# Side-chain substitutions in a minibinder against thioredoxin

The target is a thioredoxin from Bacillaceae: MQQVTKEQLQQSNYFLYIYTPLCGTCNLAKSMLLKMEQMQKQELFLEMNASLHPEFMQTYQIESVPCLLIKKDGELVEKMYAFRDVANIYQHLIMHRPELFSFQ

The starting binder is: GHHPRRVPKAIENDPELKEFFNVAWEFYGLLFNADVDIDIEPLSNGYLRVYVWFYDPRGNVTAYFTFEVPREEVRSLKRQARRLIREIRRARQ

Predicted starting complex, target first:
Amino acid sequence: MQQVTKEQLQQSNYFLYIYTPLCGTCNLAKSMLLKMEQMQKQELFLEMNASLHPEFMQTYQIESVPCLLIKKDGELVEKMYAFRDVANIYQHLIMHRPELFSFQ
Amino acid sequence: GHHPRRVPKAIENDPELKEFFNVAWEFYGLLFNADVDIDIEPLSNGYLRVYVWFYDPRGNVTAYFTFEVPREEVRSLKRQARRLIREIRRARQ
Repeated sequence: MQQVTKEQLQQSNYFLYIYTPLCGTCNLAKSMLLKMEQMQKQELFLEMNASLHPEFMQTYQIESVPCLLIKKDGELVEKMYAFRDVANIYQHLIMHRPELFSFQ
Repeated sequence: GHHPRRVPKAIENDPELKEFFNVAWEFYGLLFNADVDIDIEPLSNGYLRVYVWFYDPRGNVTAYFTFEVPREEVRSLKRQARRLIREIRRARQ
């Protein structure tokens, strides 16, 4: 999973996984996202260490990690804090970005 | 920064959690290069909730977040944090 660059944060569409190194529950969340990438045979997620991006955390009011941000067409459309399982996460992604999953 | 490091009362009698608190304080203060405050709250389900505040030089909160740690992972997370502290200090030479 690639660390997000400043240029990528300017893009109109992305999935951003936000974590911190001491977060035990973040490890499980990341494993679910990586499993989804494996099943979909594509790279979907960028990652960000929250502790290195205080202004981003404040700007988007991200109050907990792990967090998955969904940006679509220049707008933040979801902040996901509940990482229930791979199928649930998939449903949230396809709801916003169905074009990414139409050729399974 | 000058935020006094105060061991949370909820963990004051647990030497391993006090050590984790001290390591987390050092790690986030170093990583953010700023004044921090840390709180740790043991939960009834065997998890810890960790609270992290970051402050600017004027004393305003610039960031705040929480996360959860299973109590049994504390020892391994302390080791990880110590490795990362060494790596950050080495990179800033």

Nothing here is measured in a lab; the structures and the effect of every substitution are computed predictions.

1. The first design has leucine in place of Thr66, on the binder's third strand. The threonine pairs its backbone with those of target Glu63 and Val65, and also makes a backbone hydrogen bond to target Ser64. The design ranks lower, so the starting sequence remains the incumbent, the best so far. No reliable complex is predicted. Leucine offers the same backbone groups, which suggests that its larger, nonpolar side chain is a poor fit beside this pairing.

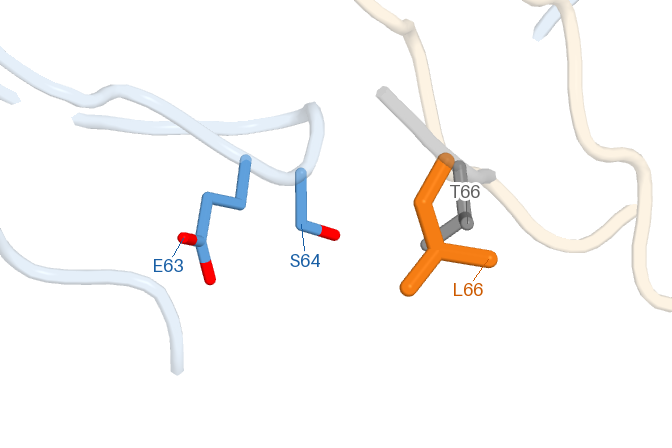
Leucine in place of binder Thr66, overlaid on the earlier pose near target Glu63 and Ser64, with the old side chain gray, the new one orange and target residues blue. In every panel, a dashed line is a polar contact in that particular model; the text follows the consensus of the predictions, so the two can differ.

2. One residue back along the strand, threonine goes in place of Phe65, whose ring lies against target Thr20, Met57 and Val65. This ranks lower than the incumbent and is set aside. The binder has no trustworthy placement, probably because a short, partly polar side chain cannot cover the largely nonpolar patch under the ring.

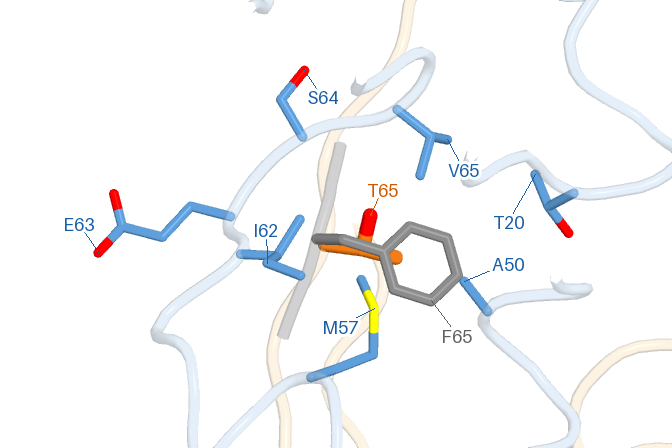
Threonine in place of binder Phe65, overlaid on the earlier pose among target residues including Thr20, Met57 and Val65.

3. On the binder's first helix, isoleucine stands in place of Tyr28. The tyrosine hydrogen-bonds to target Thr20 and rests against that residue, Leu22 and Ser51. The result ranks lower, and tyrosine stays. The predicted arrangement is too uncertain to read contacts from. Isoleucine removes both the ring and the hydroxyl, so this design alone cannot tell us which matters.

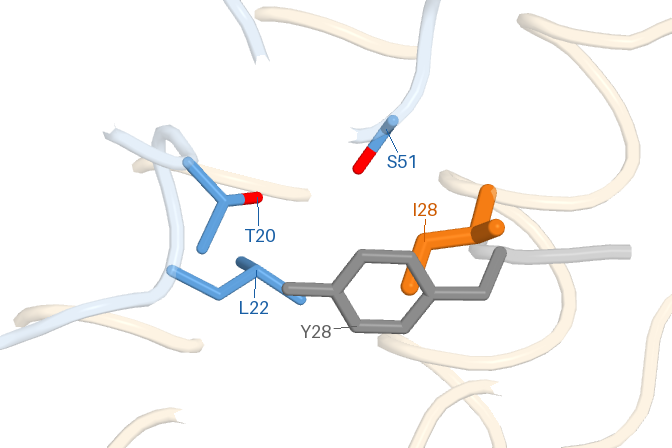
Isoleucine in place of binder Tyr28, with target Thr20, Leu22 and Ser51.

4. This design puts serine in place of Thr66, the binder residue whose backbone bonds to target Glu63, Ser64 and Val65. It ranks higher and becomes the incumbent. Serine keeps all those bonds, while binder Tyr28 stops packing against target Thr20 and binder Phe65 loses target Val65. The contacts do not explain the gain, though together with the leucine result it suggests that a small side chain suits this position.

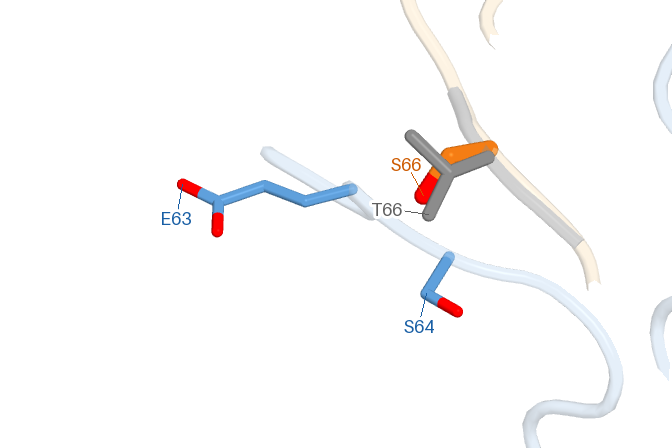
Serine in place of binder Thr66, beside target Glu63 and Ser64.

5. Next comes phenylalanine in place of Tyr28, which in the incumbent hydrogen-bonds to target Thr20 and touches target Leu22 and Ser51. The design ranks about level, and the incumbent is unchanged. The new ring contacts only Leu22, and binder Phe65 loses a contact with target Ala50. The hydrogen bond therefore looks dispensable, and the earlier cost of isoleucine more likely reflects the missing ring or its branched shape.

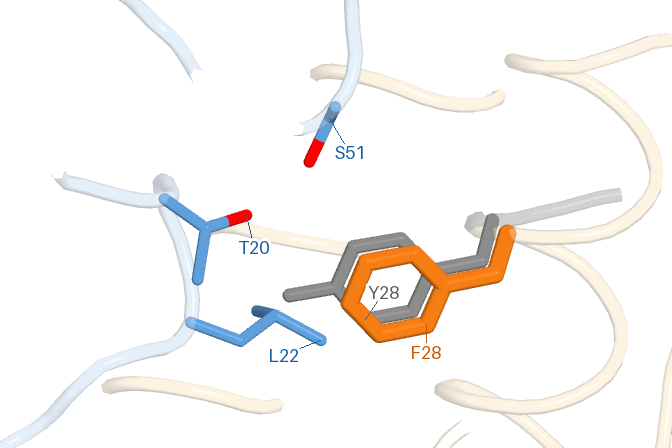
Phenylalanine in place of binder Tyr28, with target Thr20, Leu22 and Ser51.

6. In the binder's second helix, phenylalanine goes in place of Leu77, which sits against target Leu22. This design ranks far lower and is dropped. No dependable docking emerges. Both side chains are hydrophobic, so shape is the likely difficulty: a broad, rigid ring may not fit the space that leucine occupies.

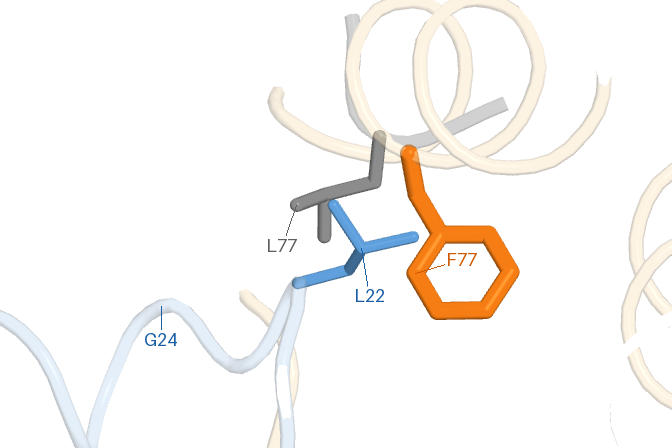
Phenylalanine in place of binder Leu77, near target Leu22 and Gly24.

7. Here the binder carries serine in place of Phe65, whose ring now covers target Thr20, Ala50 and Met57. It ranks far lower, leaving the incumbent as it is. As with threonine, the prediction does not settle on a complex. The simplest reading is that a small hydroxyl-bearing residue gives up nonpolar packing on which the interface depends.

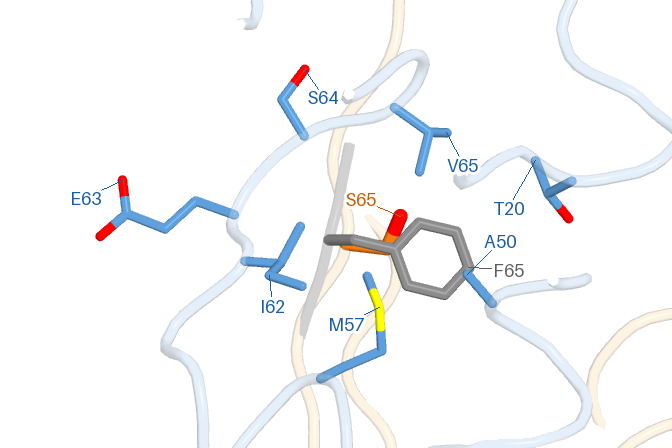
Serine in place of binder Phe65, overlaid on the earlier pose among target residues including Thr20, Ala50 and Met57.

8. The substitution is lysine in place of Leu77, the second-helix residue resting on target Leu22. The design ranks higher, and lysine is carried forward. It still packs against Leu22 and adds a hydrogen bond to the backbone of target Cys23. Its flexible methylene chain can plausibly do the work of leucine while the amino group reaches a polar partner beyond.

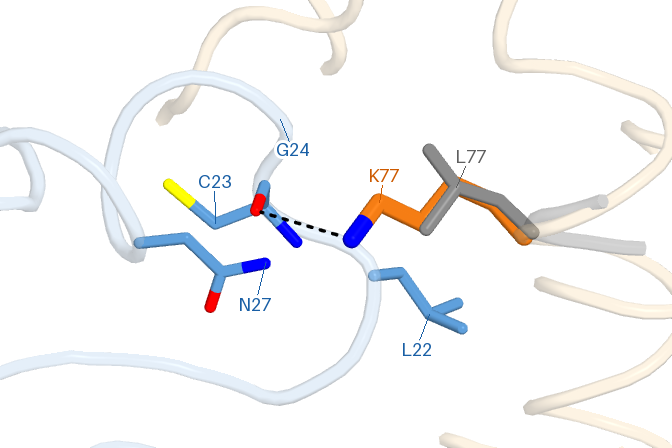
Lysine in place of binder Leu77, with target Leu22, Cys23, Gly24 and Asn27.

9. Back on the third strand, tyrosine goes in place of Phe67, which contacts target Thr20, Leu22, Cys23 and Val65. The ranking is lower, so phenylalanine is retained. Tyrosine touches the same residues, and binder Arg49 even gains a hydrogen bond to target Ser64, so the contacts offer no explanation. One possibility is the cost of burying a hydroxyl that has no partner.

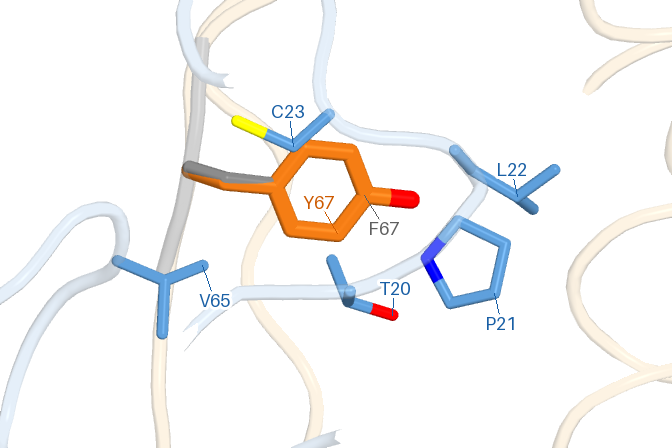
Tyrosine in place of binder Phe67, with target Thr20, Pro21, Leu22, Cys23 and Val65.

10. This design has glutamine in place of Lys77, which lies along target Leu22 and bonds to the backbone of target Cys23. It ranks far lower than the incumbent, and lysine stays. The binder cannot be placed with any certainty. Since leucine and lysine both serve here, glutamine may offer too little hydrocarbon and bring its polar amide too close to Leu22.

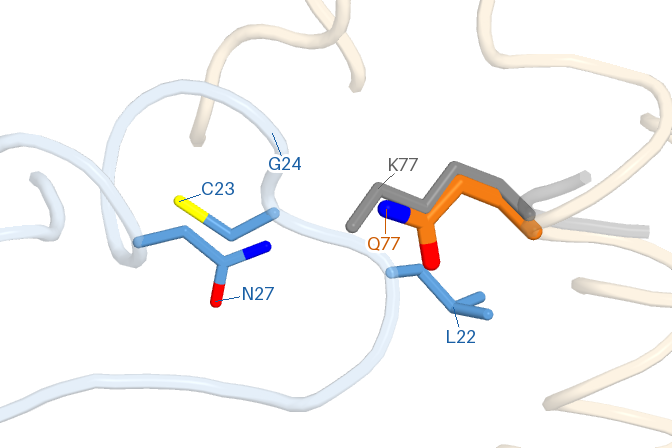
Glutamine in place of binder Lys77, with target Leu22, Cys23, Gly24 and Asn27.

11. Histidine now stands in place of Phe65, the binder's ring over target Thr20, Ala50 and Met57. The design comes out far lower and is not kept. There is no reliable model of the complex to inspect. Histidine is aromatic but smaller and more polar, so this result, alongside those for threonine and serine, points to a need for hydrophobic bulk.

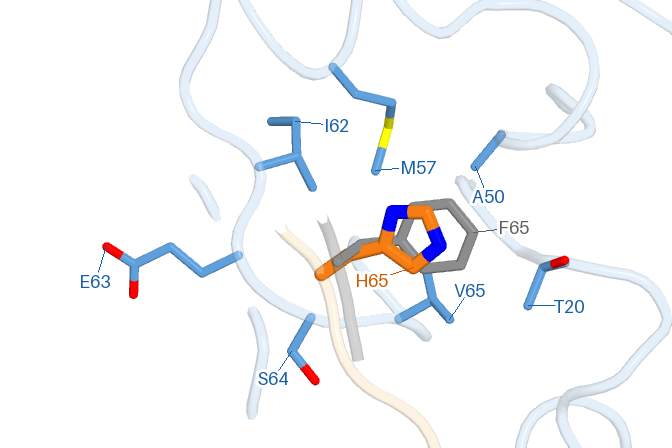
Histidine in place of binder Phe65, among target residues including Thr20, Ala50 and Met57.

12. On the first helix, methionine goes in place of Phe32, which meets target Ser51, Leu52 and Pro54. This ranks higher and takes over as the incumbent. Methionine meets the same residues, so no new partner accounts for the gain. A flexible nonpolar chain may simply follow this helical part of the target more closely than a rigid ring does.

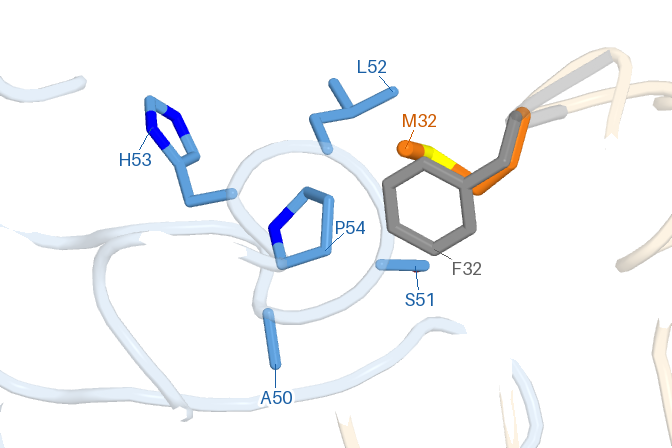
Methionine in place of binder Phe32, beside the target stretch from Ala50 to Pro54.

13. The binder's second strand receives glutamate in place of Phe54, a residue with no consistent contact with the target. The design ranks higher, and the substitution is kept. Glutamate packs against target Pro54, which binder Met32 no longer touches. Binder Leu31 gains target Pro21, binder Gln80 moves from target Pro21 to Leu22, and binder Phe65 loses target Ala50. No salt bridge appears, so the benefit may come from glutamate's methylenes meeting the proline or from the wider repacking.

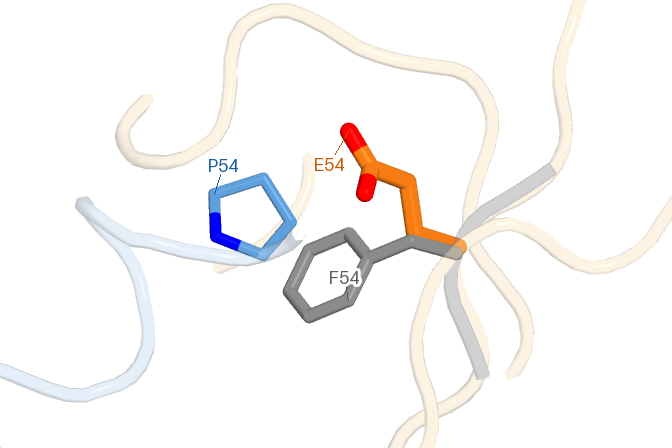
Glutamate in place of binder Phe54, with target Pro54.

14. Two first-helix substitutions come together: leucine in place of Tyr28 and tyrosine in place of Leu31. Tyr28 hydrogen-bonds to target Thr20 and packs against it, Leu22 and Ser51, while Leu31 touches target Pro21, Ser51 and Leu52. The pair ranks lower, and neither is carried forward. Binder Tyr31 keeps the old partners and adds packing and a hydrogen bond with target Asn49, but Leu28 only grazes target Ser51. Binder Phe65 also loses target Thr20 and Ser51, and binder Gln80 loses target Leu22. A need for a ring at position 28 would fit the earlier designs, though the two effects cannot be separated.

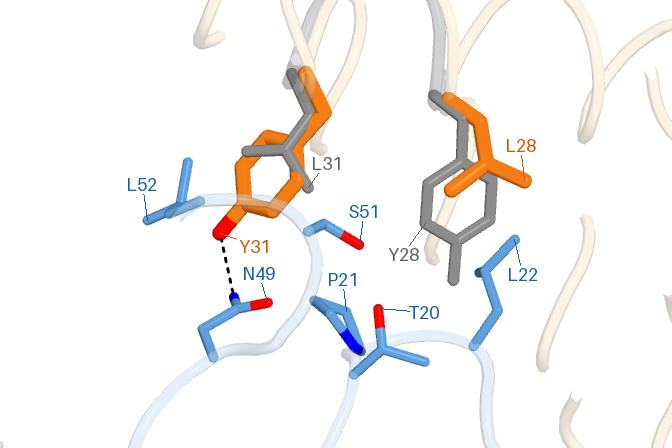
Leucine in place of binder Tyr28 and tyrosine in place of binder Leu31, with target residues including Thr20, Asn49 and Ser51.

15. This design combines glutamate in place of Thr62 with glycine in place of Lys77. The threonine, on the third strand, only brushes target Pro54 and Gln58. The lysine packs against target Leu22, though its bond to Cys23 is no longer seen in the incumbent. The combination ranks far lower and is discarded, with no credible complex predicted. Glycine removes the side chain that meets Leu22 and tends to destabilize helices, which makes it a reasonable suspect, but the glutamate may contribute too.

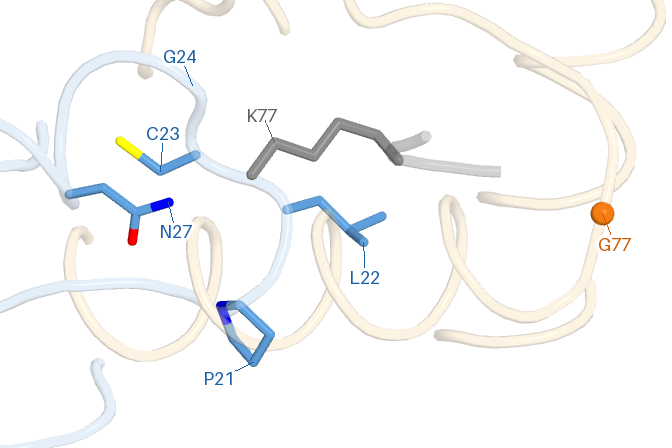
Glycine in place of binder Lys77, overlaid on the earlier pose near target residues including Pro21, Leu22 and Cys23.

16. Leucine goes in place of Phe27 on the first helix, and another leucine in place of Val69 on the third strand. The phenylalanine lies against target Pro21 and Leu22, and the valine makes glancing contact with target Leu22 and Gly24. The design ranks higher, so both substitutions enter the incumbent. Binder Leu27 keeps only the Leu22 contact, and Leu69 is as marginal as valine. Binder Phe20 now reaches target Leu22, while binder Tyr28 loses it. A better fit around that leucine is plausible, but neither substitution can be credited alone.

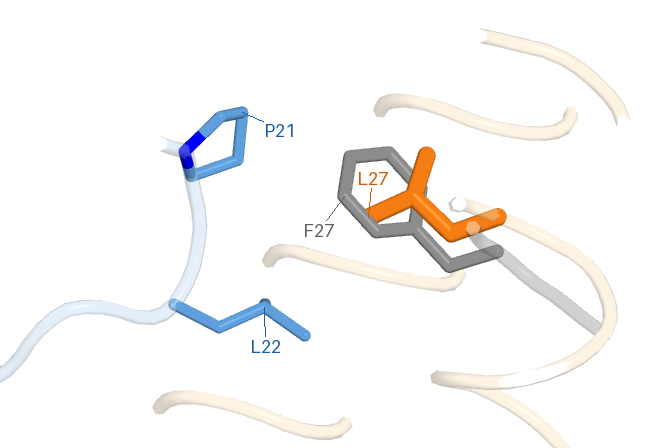
Leucine in place of binder Phe27, with target Pro21 and Leu22.

17. On the third strand, glutamine stands in place of Ala63, whose methyl group rests on target Pro54. This ranks far lower, and alanine stays. The binder shifts on the target, and the glutamine finds no lasting contact. Binder Phe65 loses target Ser51, and binder Pro70 loses target Gly24. Probably the strand lies too close to the proline to admit a long side chain, so the disturbance spreads along it.

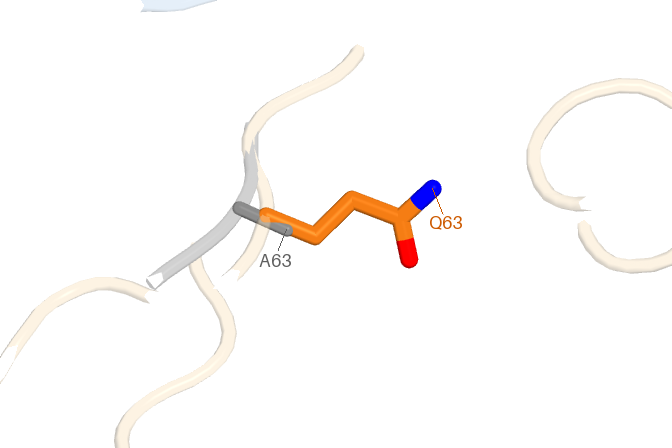
Glutamine in place of binder Ala63, with the earlier binder overlaid on the new pose and no target residue near enough to draw.

18. The first helix takes isoleucine in place of Phe20 and valine in place of Ala24. The phenylalanine packs against target Leu22, which the alanine only just reaches. The design ranks lower, and the incumbent stands. Isoleucine makes no consistent target contact, and valine still only skims Leu22. The lost ring contact could explain this, as could putting two beta-branched residues into a helix; the paired substitutions leave the question open.

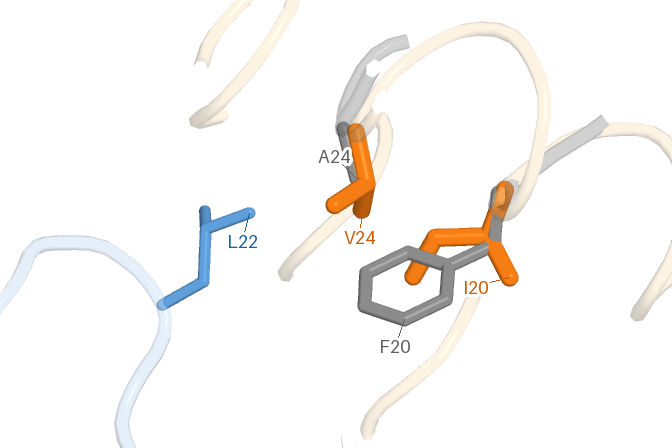
Isoleucine in place of binder Phe20 and valine in place of binder Ala24, with target Leu22.

The best overall is design 16, which ranks far higher than the start and has a confidently predicted interface. It differs from the starting binder by carrying Leu27, Met32, Glu54, Ser66, Leu69 and Lys77.

Its sequence is: GHHPRRVPKAIENDPELKEFFNVAWELYGLLMNADVDIDIEPLSNGYLRVYVWEYDPRGNVTAYFSFELPREEVRSKKRQARRLIREIRRARQ

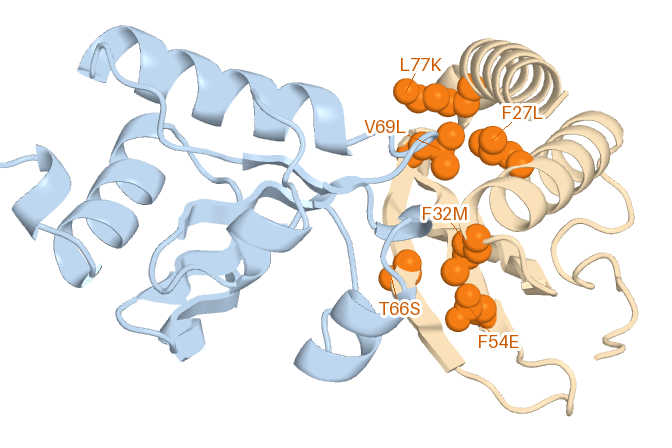
The whole final complex, with the target pale blue, the binder pale orange and the side chains that differ from the start as orange spheres.

The predictions favor a binder that surrounds target Leu22 with nonpolar surface and pairs a strand with the target's backbone. Binder Phe20, Leu27, Phe67, Lys77, Gln80 and Ala81 gather around that leucine. Position 77 appears to want a flexible chain with ample hydrocarbon, with lysine ahead of leucine, and position 67 prefers phenylalanine to tyrosine. The backbone pairing joins binder Ser66 to target Glu63 and Val65, and binder Glu68 to target Gly24. Small serine is the best residue tried at 66, whereas neighboring position 65 needs a large hydrophobic ring over target Thr20, Ala50, Ser51 and Met57.

Toward target Ser51, Leu52 and Pro54, the favored binder has an aromatic ring at 28, whose hydroxyl seems optional, along with leucine at 31, methionine at 32, glutamate at 54 and a compact alanine at 63. The predictions argue most strongly against small or polar residues at binder position 65, phenylalanine or glutamine at 77, and glutamine at 63. They also give little reason to pursue extra hydrogen bonds for their own sake, since designs that gain one can still rank lower.